A protein surface that mixes glutamates, an arginine and a histidine with small hydrophobic side chains poses an awkward problem: a binder has to cover the nonpolar parts while compensating the polar groups for the water they lose. The target here, UPF0102 protein CW354_07245 from Parvularculaceae, presented such a surface to an antibody Fv. All structures and outcomes below were computed, and none was tested experimentally.

Target: MTPGAETDRRRRAERGGRRAEFLASLTLMLKGFAILERRFKTPAGEIDLIAKRGPLLVFAKVKARGTADQAVEAVTASARRRIERAAGLFLARRAHLAECVMRYDILAVSGLRVRHKPDAWREGE

Starting Fv, with VH and VL each numbered sequentially: VH: QVQLVQSGAEVKKPGASVKVSCKASGYTRFTYIMHWVRQAPGQGLEYMGWINPNNGLTNYAQKFQGRVTMTRDTSISTVYMEVRRLRSDDTAVYYCATGGEGRKVWGQGTLVTVSS VL: DIVMTQSPSSLSASVGDRVTITCRASQNIDKYLHWYQHEPGKAPKLLIYAASKLGGGVTSRFSGSGSGTDFTLTISTLQPEDFATYYCLQHESNPFTFGGGTKVDIK

The predicted pose of the binder on its target:
């Protein structure tokens, strides 16, 4: 692998990830969600999208995978815990949202197709 | 849909502890936080804190920090609120409440009397 | 803690009167304010959420307004069932805090 090929591959992967996040956010907006945060980073973890629709507060993981099933399976127990910790820090900064129902979703993006897996996991299970 | 049933009235001596239960029926997949509020005789409503039954996250008003512990047992859809080192001014009706912004469900209240 | 100051602390009114109750926050709480109605011996009842939105099943005689630090609850035409104590609650910051209450008595 040459240095230029490695750099180009990384740039393509970054563009793919950003496109996936854009398509995922558009999907949520079309479903009536307001996007509150994108790429929310904390020392404990990162959340790709945070969105709200009425009483429902969604912490979403976006996966740019070939199939939706692969994307769901790829979210490990360790990744889930990091998202849960980041969600707790987000809520600490936004106390008014504590009254919302929290839900963890996965959005799998393949090409232009977005598969939305609502309620993909629950904390402590 | 959701109904909250609290444990019965209690009489305690100063220095003791009390643990009030709040059982939810009609438990839903998306559980809201459980609020705890009290009202002492002749006084206004006082916010004590909340617990998230899904993850156990809590927040306590400063006045109660160190004396109050809220816990949950998801297997029986129940939240508990314990006050330690009771004083006579802890005599109050204690309420649990849950629900979204636009609709709240309240427990019936639990009278705790602290007297020697 | 955010202090919520209600006024008046009590008032006397007749059936049919327009009643206005105010709540002031010690700092900006945006629109994160609820109004509750409370009768002794009963659980509190949510009337208004997000400063101005009507709670589920609540009659449109009740309305709320304001944002930031100054908030108002209005009862347009007082009914016999409206004689109670009214509380504002802020939920912008932990811990959530109630105002001191406004008792509405029959004149």
């Amino acid at each position: 692998m040459t240095p230029g090929a490695e750099t180009d591959r990384r740039r393509r992967a970054e563009r793919g990830g950003r496109r996936a996040e854009f398509l995922a956010s558009l999907t949520l907006m079309l479903k009536g969600f307001a996007i509150l945060e994108r790429r929310f980073k904390t020392p404990a973890g990162e959340i790709d999208l945070i969105a709200k629709r009425g009483p429902l507060l969604v912490f979403a993981k976006v996966k740019a995978r070939g199939t939706a099933d692969q994307a769901v399976e790829a979210v490990t127990a360790s990744a889930r815990r990091r998202i849960e910790r980041a969600a707790g820090l987000f809520l600490a900064r936004r106390a008014h949202l504590a009254e919302c129902v929290m839900r963890y979703d996965i959005l799998a993006v393949s090409g232009l197709r977005v598969r939305h897996k609502p309620d993909a996991w629950r904390e402590g299970e | 849909q959701v109904q909250l049933v609290q444990s019965g009235a209690e009489v305690k001596k100063p220095g003791a502890s009390v643990k009030v239960s709040c059982k939810a029926s009609g438990y839903t997949r998306f559980t809201y936080i459980m609020h705890w509020v009290r009202q002492a005789p002749g006084q206004g409503l006082e916010y004590m804190g909340w617990i998230n039954p899904n993850n156990g996250l809590t927040n306590y008003a400063q006045k109660f920090q160190g004396r109050v512990t809220m816990t949950r047992d998801t297997s029986i859809s129940t939240v508990y609120m314990e006050v330690r080192r009771l004083r006579s001014d802890d005599t109050a009706v204690y309420y649990c409440a849950t629900g979204g912004e636009g609709r709240k469900v309240w427990g019936q209240g639990t009278l705790v009397t602290v007297s020697s | 803690d955010i202090v919520m100051t209600q006024s008046p602390s009590s008032l006397s009114a007749s059936v049919g009167d327009r009643v206005t109750i105010t709540c002031r926050a010690s700092q900006n709480i945006d629109k994160y304010l609820h109004w509750y109605q409370h009768e002794p011996g009963k659980a509190p009842k949510l009337l208004i959420y997000a400063a101005s939105k009507l709670g589920g099943g609540v009659t449109s005689r009740f309305s709320g307004s304001g944002s930031g630090t100054d908030f108002t609850l209005t009862i347009s035409t007082l009914q016999p069932e409206d004689f109670a104590t009214y509380y504002c609650l802020q939920h912008e910051s932990n811990p959530f805090t109630f105002g001191g209450g406004t008792k509405v008595d029959i004149k």

In the starting model, which was the first reference, target E99 formed a salt bridge with VH K104 and hydrogen bonds with VH H35 and VL H34. Target H96 lay against VL Y32 and VL H91, while VH I33 and VH W50 covered target A98.

The first mutation, VH R29->F in CDR-H1, was expected to hurt. The arginine had rested against target R122 despite their like charges, and phenylalanine found no lasting partner. VH I33 also lost target E99 and VH W50 lost target A98, so the cost may have come from a wider shift in packing.

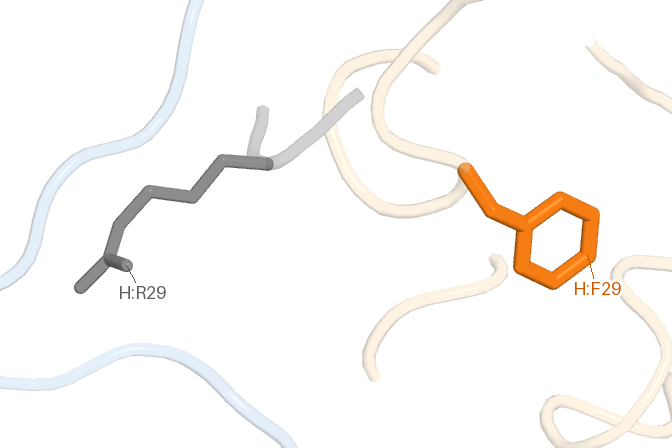
VH R29->F, with the old binder laid onto the new pose and no target residue near enough to draw; close-ups show old side chains in gray, new ones in orange and target residues in blue. Here and below, any dashes link polar atoms that lie close in one sampled model; some don't hold up in repeat predictions, and the text doesn't count them.

A mutant combining VH R29->E, VH Y32->F, VL H34->N and VL E92->S was computed to be unfavorable. VH E29 formed a salt bridge with target R122, but VH F32 lost target C100, and VL N34 did not keep the histidine's hydrogen bond to target E99. Those losses may have outweighed the new charge pair.

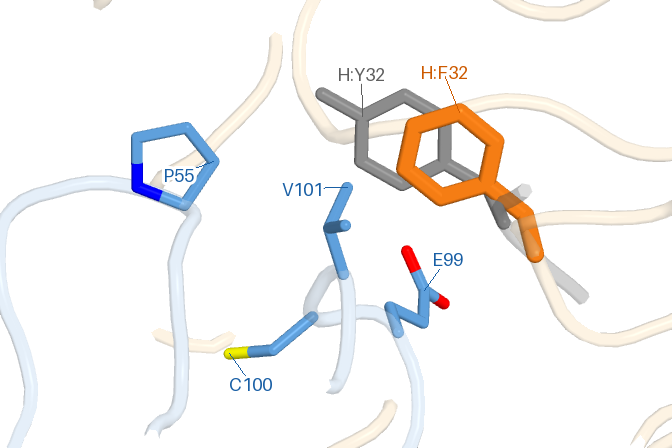
VH Y32->F with target P55, E99, C100 and V101.

VH G99->A, in CDR-H3, came out as unfavorable. The added methyl group pressed against target E99, which glycine had only grazed, while VH I33 and VH H35 lost their packing on that glutamate. This suggested there was little spare room around it.

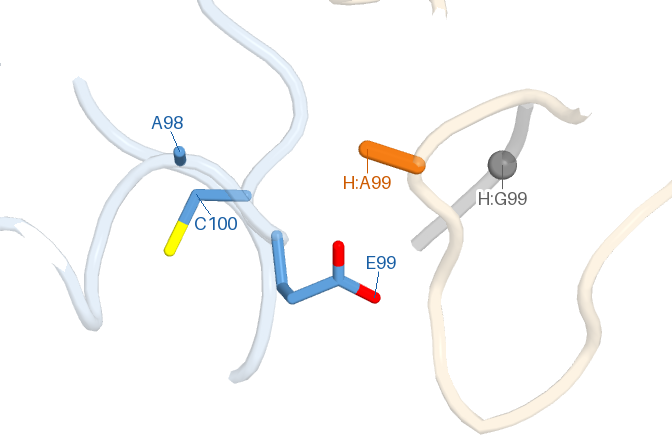
VH G99->A with target A98, E99 and C100, the old binder laid onto the new pose.

Together, VH F30->L, VH G100->N, VH K104->N and VL H91->N were expected to hurt badly. No reliable binding arrangement emerged, so there were no new contacts to read. Removing the lysine that paired with target E99 was a plausible cause, though it was not isolated.

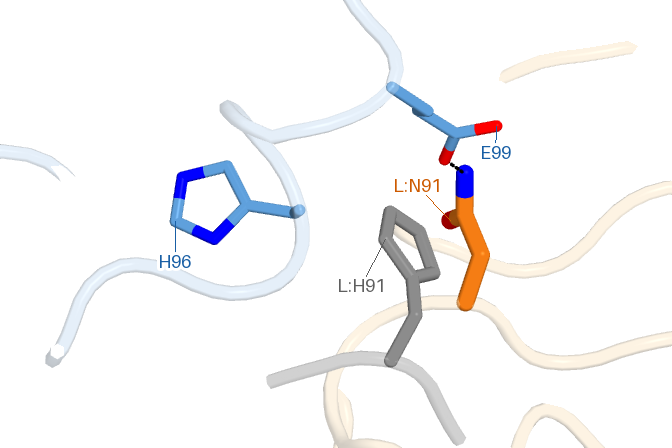
VL H91->N with target H96 and E99.

VL Y32->F, in CDR-L1, was computed to be about neutral and was not kept. The ring still lay against target H96 but could no longer hydrogen-bond to it, which suggested that the hydroxyl contributed little.

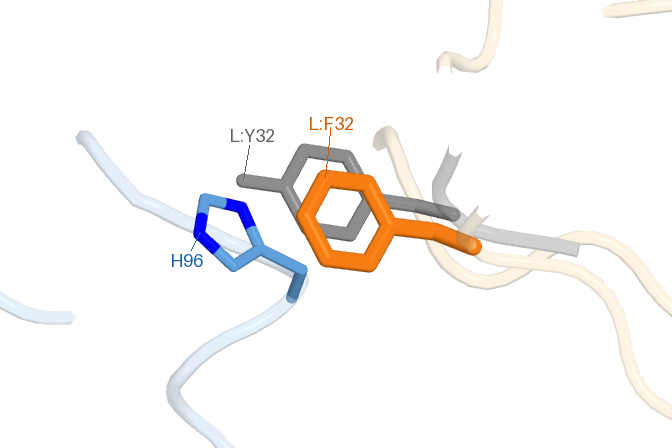
VL Y32->F with target H96.

In CDR-H2, VH N55->S made little predicted difference, and the reference stayed. The shorter serine only brushed target E123, where asparagine had packed. New contacts, from VH L57 to target G88 and from VL N94 to the backbone of target A92, may have compensated.

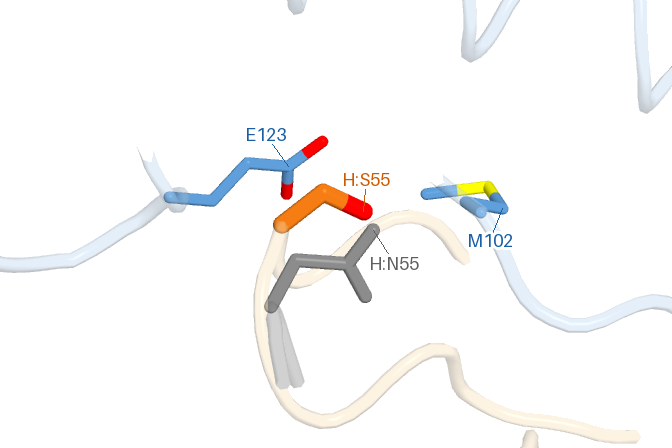
VH N55->S with target M102 and E123.

VL H91->N alone, in CDR-L3, was expected to help, and this mutant became the reference. Asparagine kept both the backbone hydrogen bond and the packing with target H96, and added a hydrogen bond to target E99, while VL H34 lost its own. The glutamate had thus exchanged partners, perhaps for a better-placed donor. Its companion mutations had apparently masked this benefit in the earlier combination.

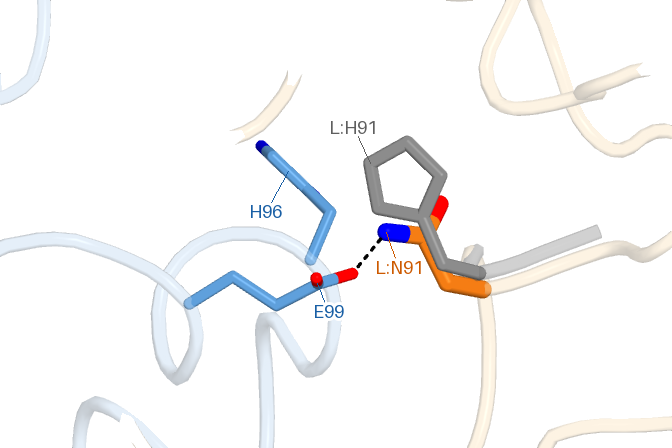
VL H91->N beside target H96 and E99.

The combination of VH I33->N, VL N91->R, VL S93->F and VL N94->I was computed to be strongly unfavorable. The Fv could not be placed with confidence. The mutant had given up the isoleucine covering target A98 and E99 and the asparagine linking target H96 and E99, but the blame could not be apportioned.

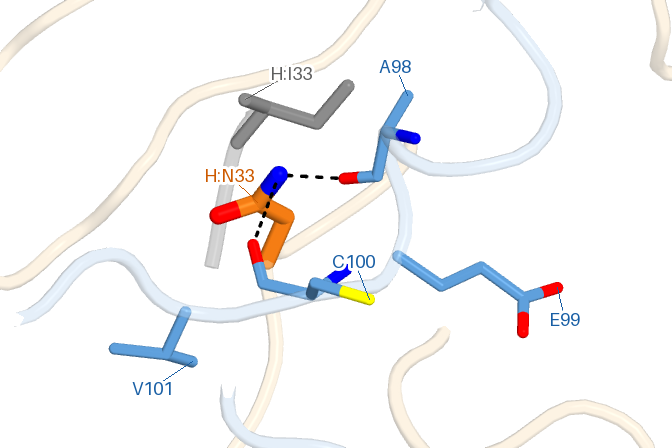
VH I33->N with target A98, E99, C100 and V101.

A mutant carrying VH Y32->I, VH N54->E, VH N55->G and VL F96->I was expected to hurt greatly. VH E54 gained a salt bridge with target R122, but VH I32 lost target V101 and VH G55 lost the hydrogen bond to target E123. Target E99 lost both the VL F96 ring and its bond to VL N91. Again, pairing with target R122 did not appear to repay losses elsewhere.

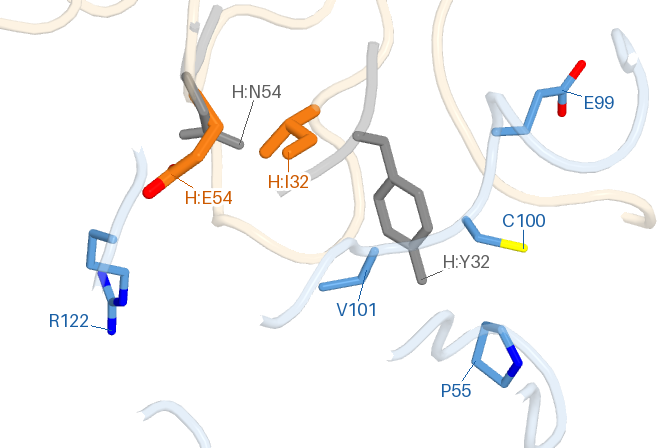
VH Y32->I and VH N54->E with target P55, E99, C100, V101 and R122.

VH R29->W, VH Y32->L, VH I33->K and VL Y32->S were, as a set, computed to be very unfavorable. The Fv adopted a different pose, with VH L32 against target E125 and VL S32 hydrogen-bonded to target R81. Losing the hydrophobic cover on target A98 and V101 may have destabilized the original arrangement.

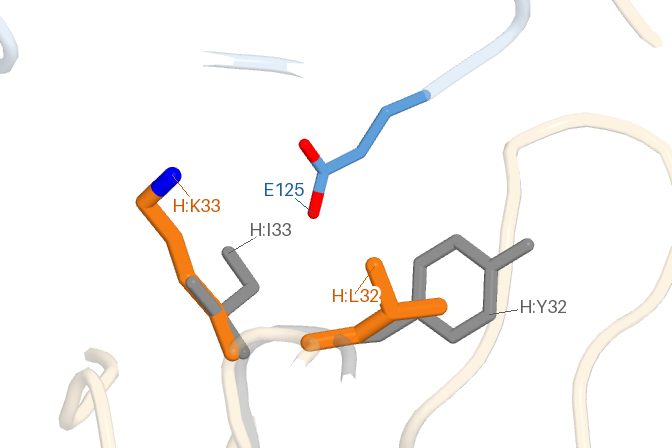
VH I33->K and VH Y32->L with target E125, the old binder laid onto the new pose.

Combining VH T31->D, VH K104->R, VL Y32->N and VL E92->N was computed to be favorable, and all were carried into the reference. VH D31 still lay against target V101, and VH R104 kept the salt bridge with target E99. VL N32 packed against target H96 without the tyrosine's hydrogen bond, and VL N92 remained peripheral. Arginine's broad guanidinium group may have suited the carboxylate better, but the contacts did not explain the gain.

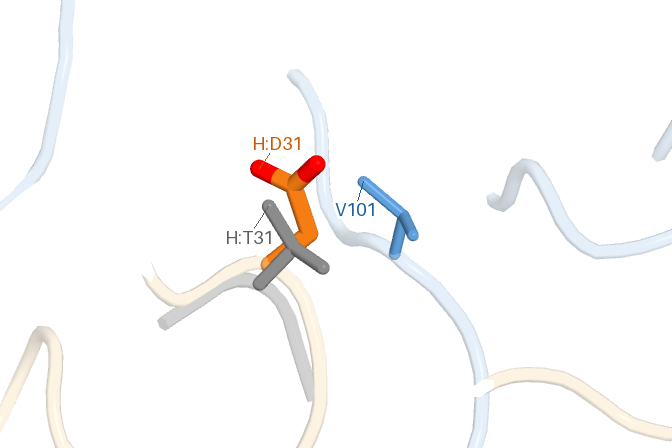
VH T31->D with target V101.

VH N55->I was expected to hurt. In this reference the asparagine hydrogen-bonded to target E123, whereas isoleucine settled against target M102 and Y104. Other contacts formed too, but packing was lost between VH H35 and target E99, VL N91 and target H96, and VL F96 and target A95. The new hydrophobic contact may have drawn the Fv away from its central fit.

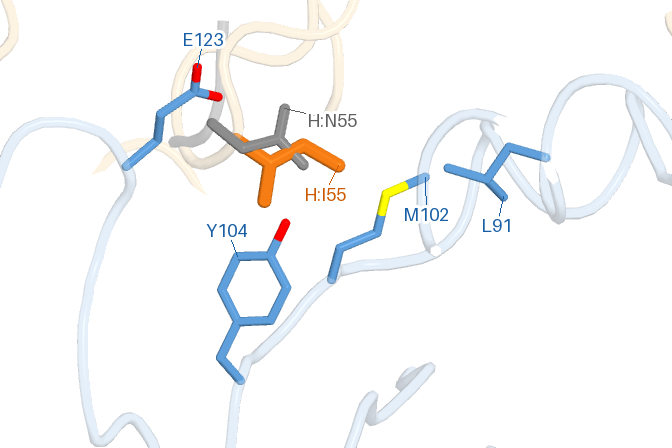
VH N55->I with target L91, M102, Y104 and E123, the old binder laid onto the new pose.

With VH R29->F, VH D31->I, VL N32->Y and VL F96->L, the computed effect was strongly unfavorable. VL Y32 restored the hydrogen bond to target H96, and VH I31 stayed on target V101. However, the reference's salt bridge between VH R29 and target E125 disappeared, and VL L96 failed to reproduce the ring's packing on target A95 and E99. Either loss could have mattered.

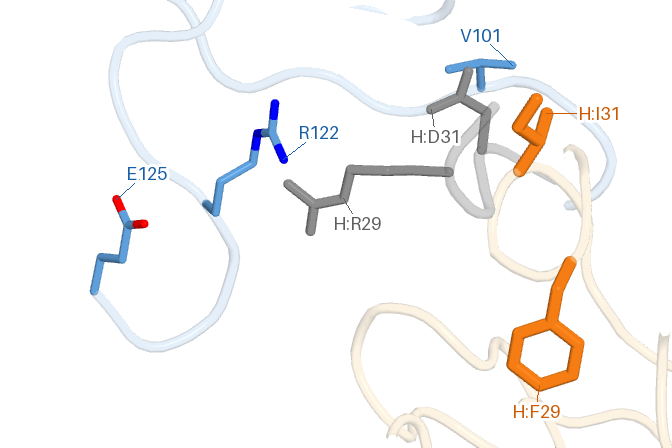
VH D31->I and VH R29->F with target V101, R122 and E125.

Introducing VH Y32->L, VH R104->Y, VL N91->D and VL N92->S was expected to hurt severely. The Fv moved to another patch, where VL D91 formed a salt bridge with target K31 and VH Y104 lay against the same lysine. Removing a positive charge and adding a negative one beside target E99 probably made the original site inhospitable.

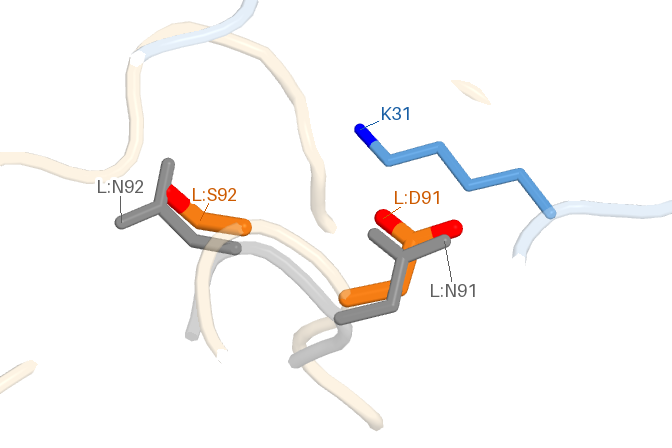
VL N91->D and VL N92->S with target K31, the old binder laid onto the new pose.

VL N94->K, in CDR-L3, was computed to be highly unfavorable. Asparagine had only grazed target A95, yet the mutant gave no dependable pose. A long, charged side chain may have been hard to accommodate there, although so slight a contact did not explain so large an effect.

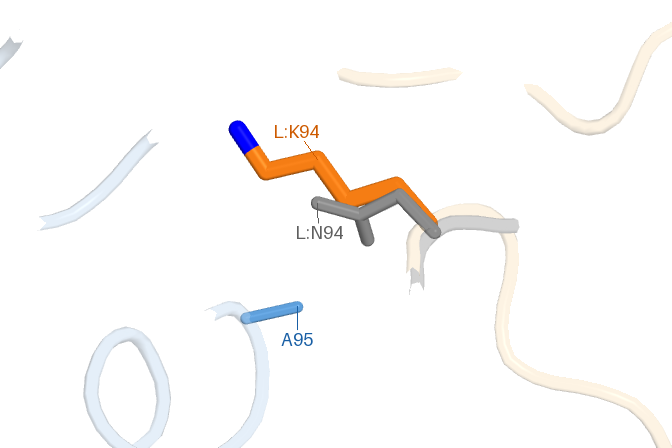
VL N94->K with target A95.

The best design therefore carried VH T31->D, VH K104->R, VL Y32->N, VL H91->N and VL E92->N. It was computed to be far more favorable than the start, with an interface predicted at moderate confidence.

Final Fv: VH: QVQLVQSGAEVKKPGASVKVSCKASGYTRFDYIMHWVRQAPGQGLEYMGWINPNNGLTNYAQKFQGRVTMTRDTSISTVYMEVRRLRSDDTAVYYCATGGEGRRVWGQGTLVTVSS VL: DIVMTQSPSSLSASVGDRVTITCRASQNIDKNLHWYQHEPGKAPKLLIYAASKLGGGVTSRFSGSGSGTDFTLTISTLQPEDFATYYCLQNNSNPFTFGGGTKVDIK

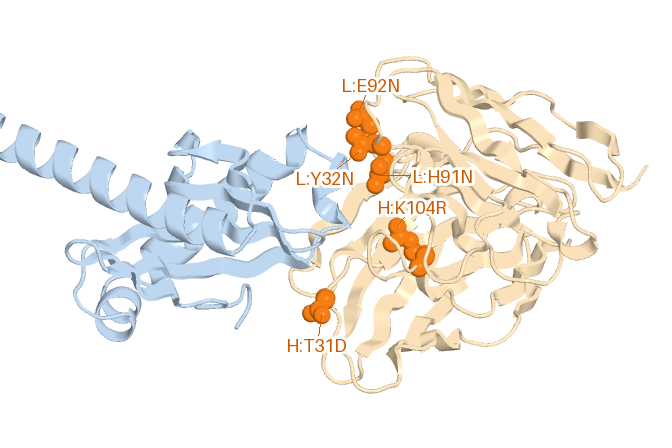
The whole final complex, with the target in pale blue, the binder in pale orange and side chains that differ from the start as orange spheres.

Above all, the predictions favored a snug pocket for target E99: a positive side chain at VH 104, arginine in the best design, with hydrogen bonds from VH H35 and VL N91, and glycine at VH 99 to leave room. Around it they favored hydrophobic cover, with VH I33 and VH W50 on target A98, VH Y32 on target P55, C100 and V101, and VL F96 on target A95 and E99, although these positions were never varied alone. Target H96 was served by the VL N91 backbone and by packing from VL 32, where a hydrogen bond appeared dispensable. At the rim, the models preferred arginine at VH 29 and a small polar residue at VH 55. They disfavored phenylalanine at VH 29, isoleucine at VH 55, lysine at VL 94, and combinations that gained a peripheral salt bridge while stripping partners from target E99.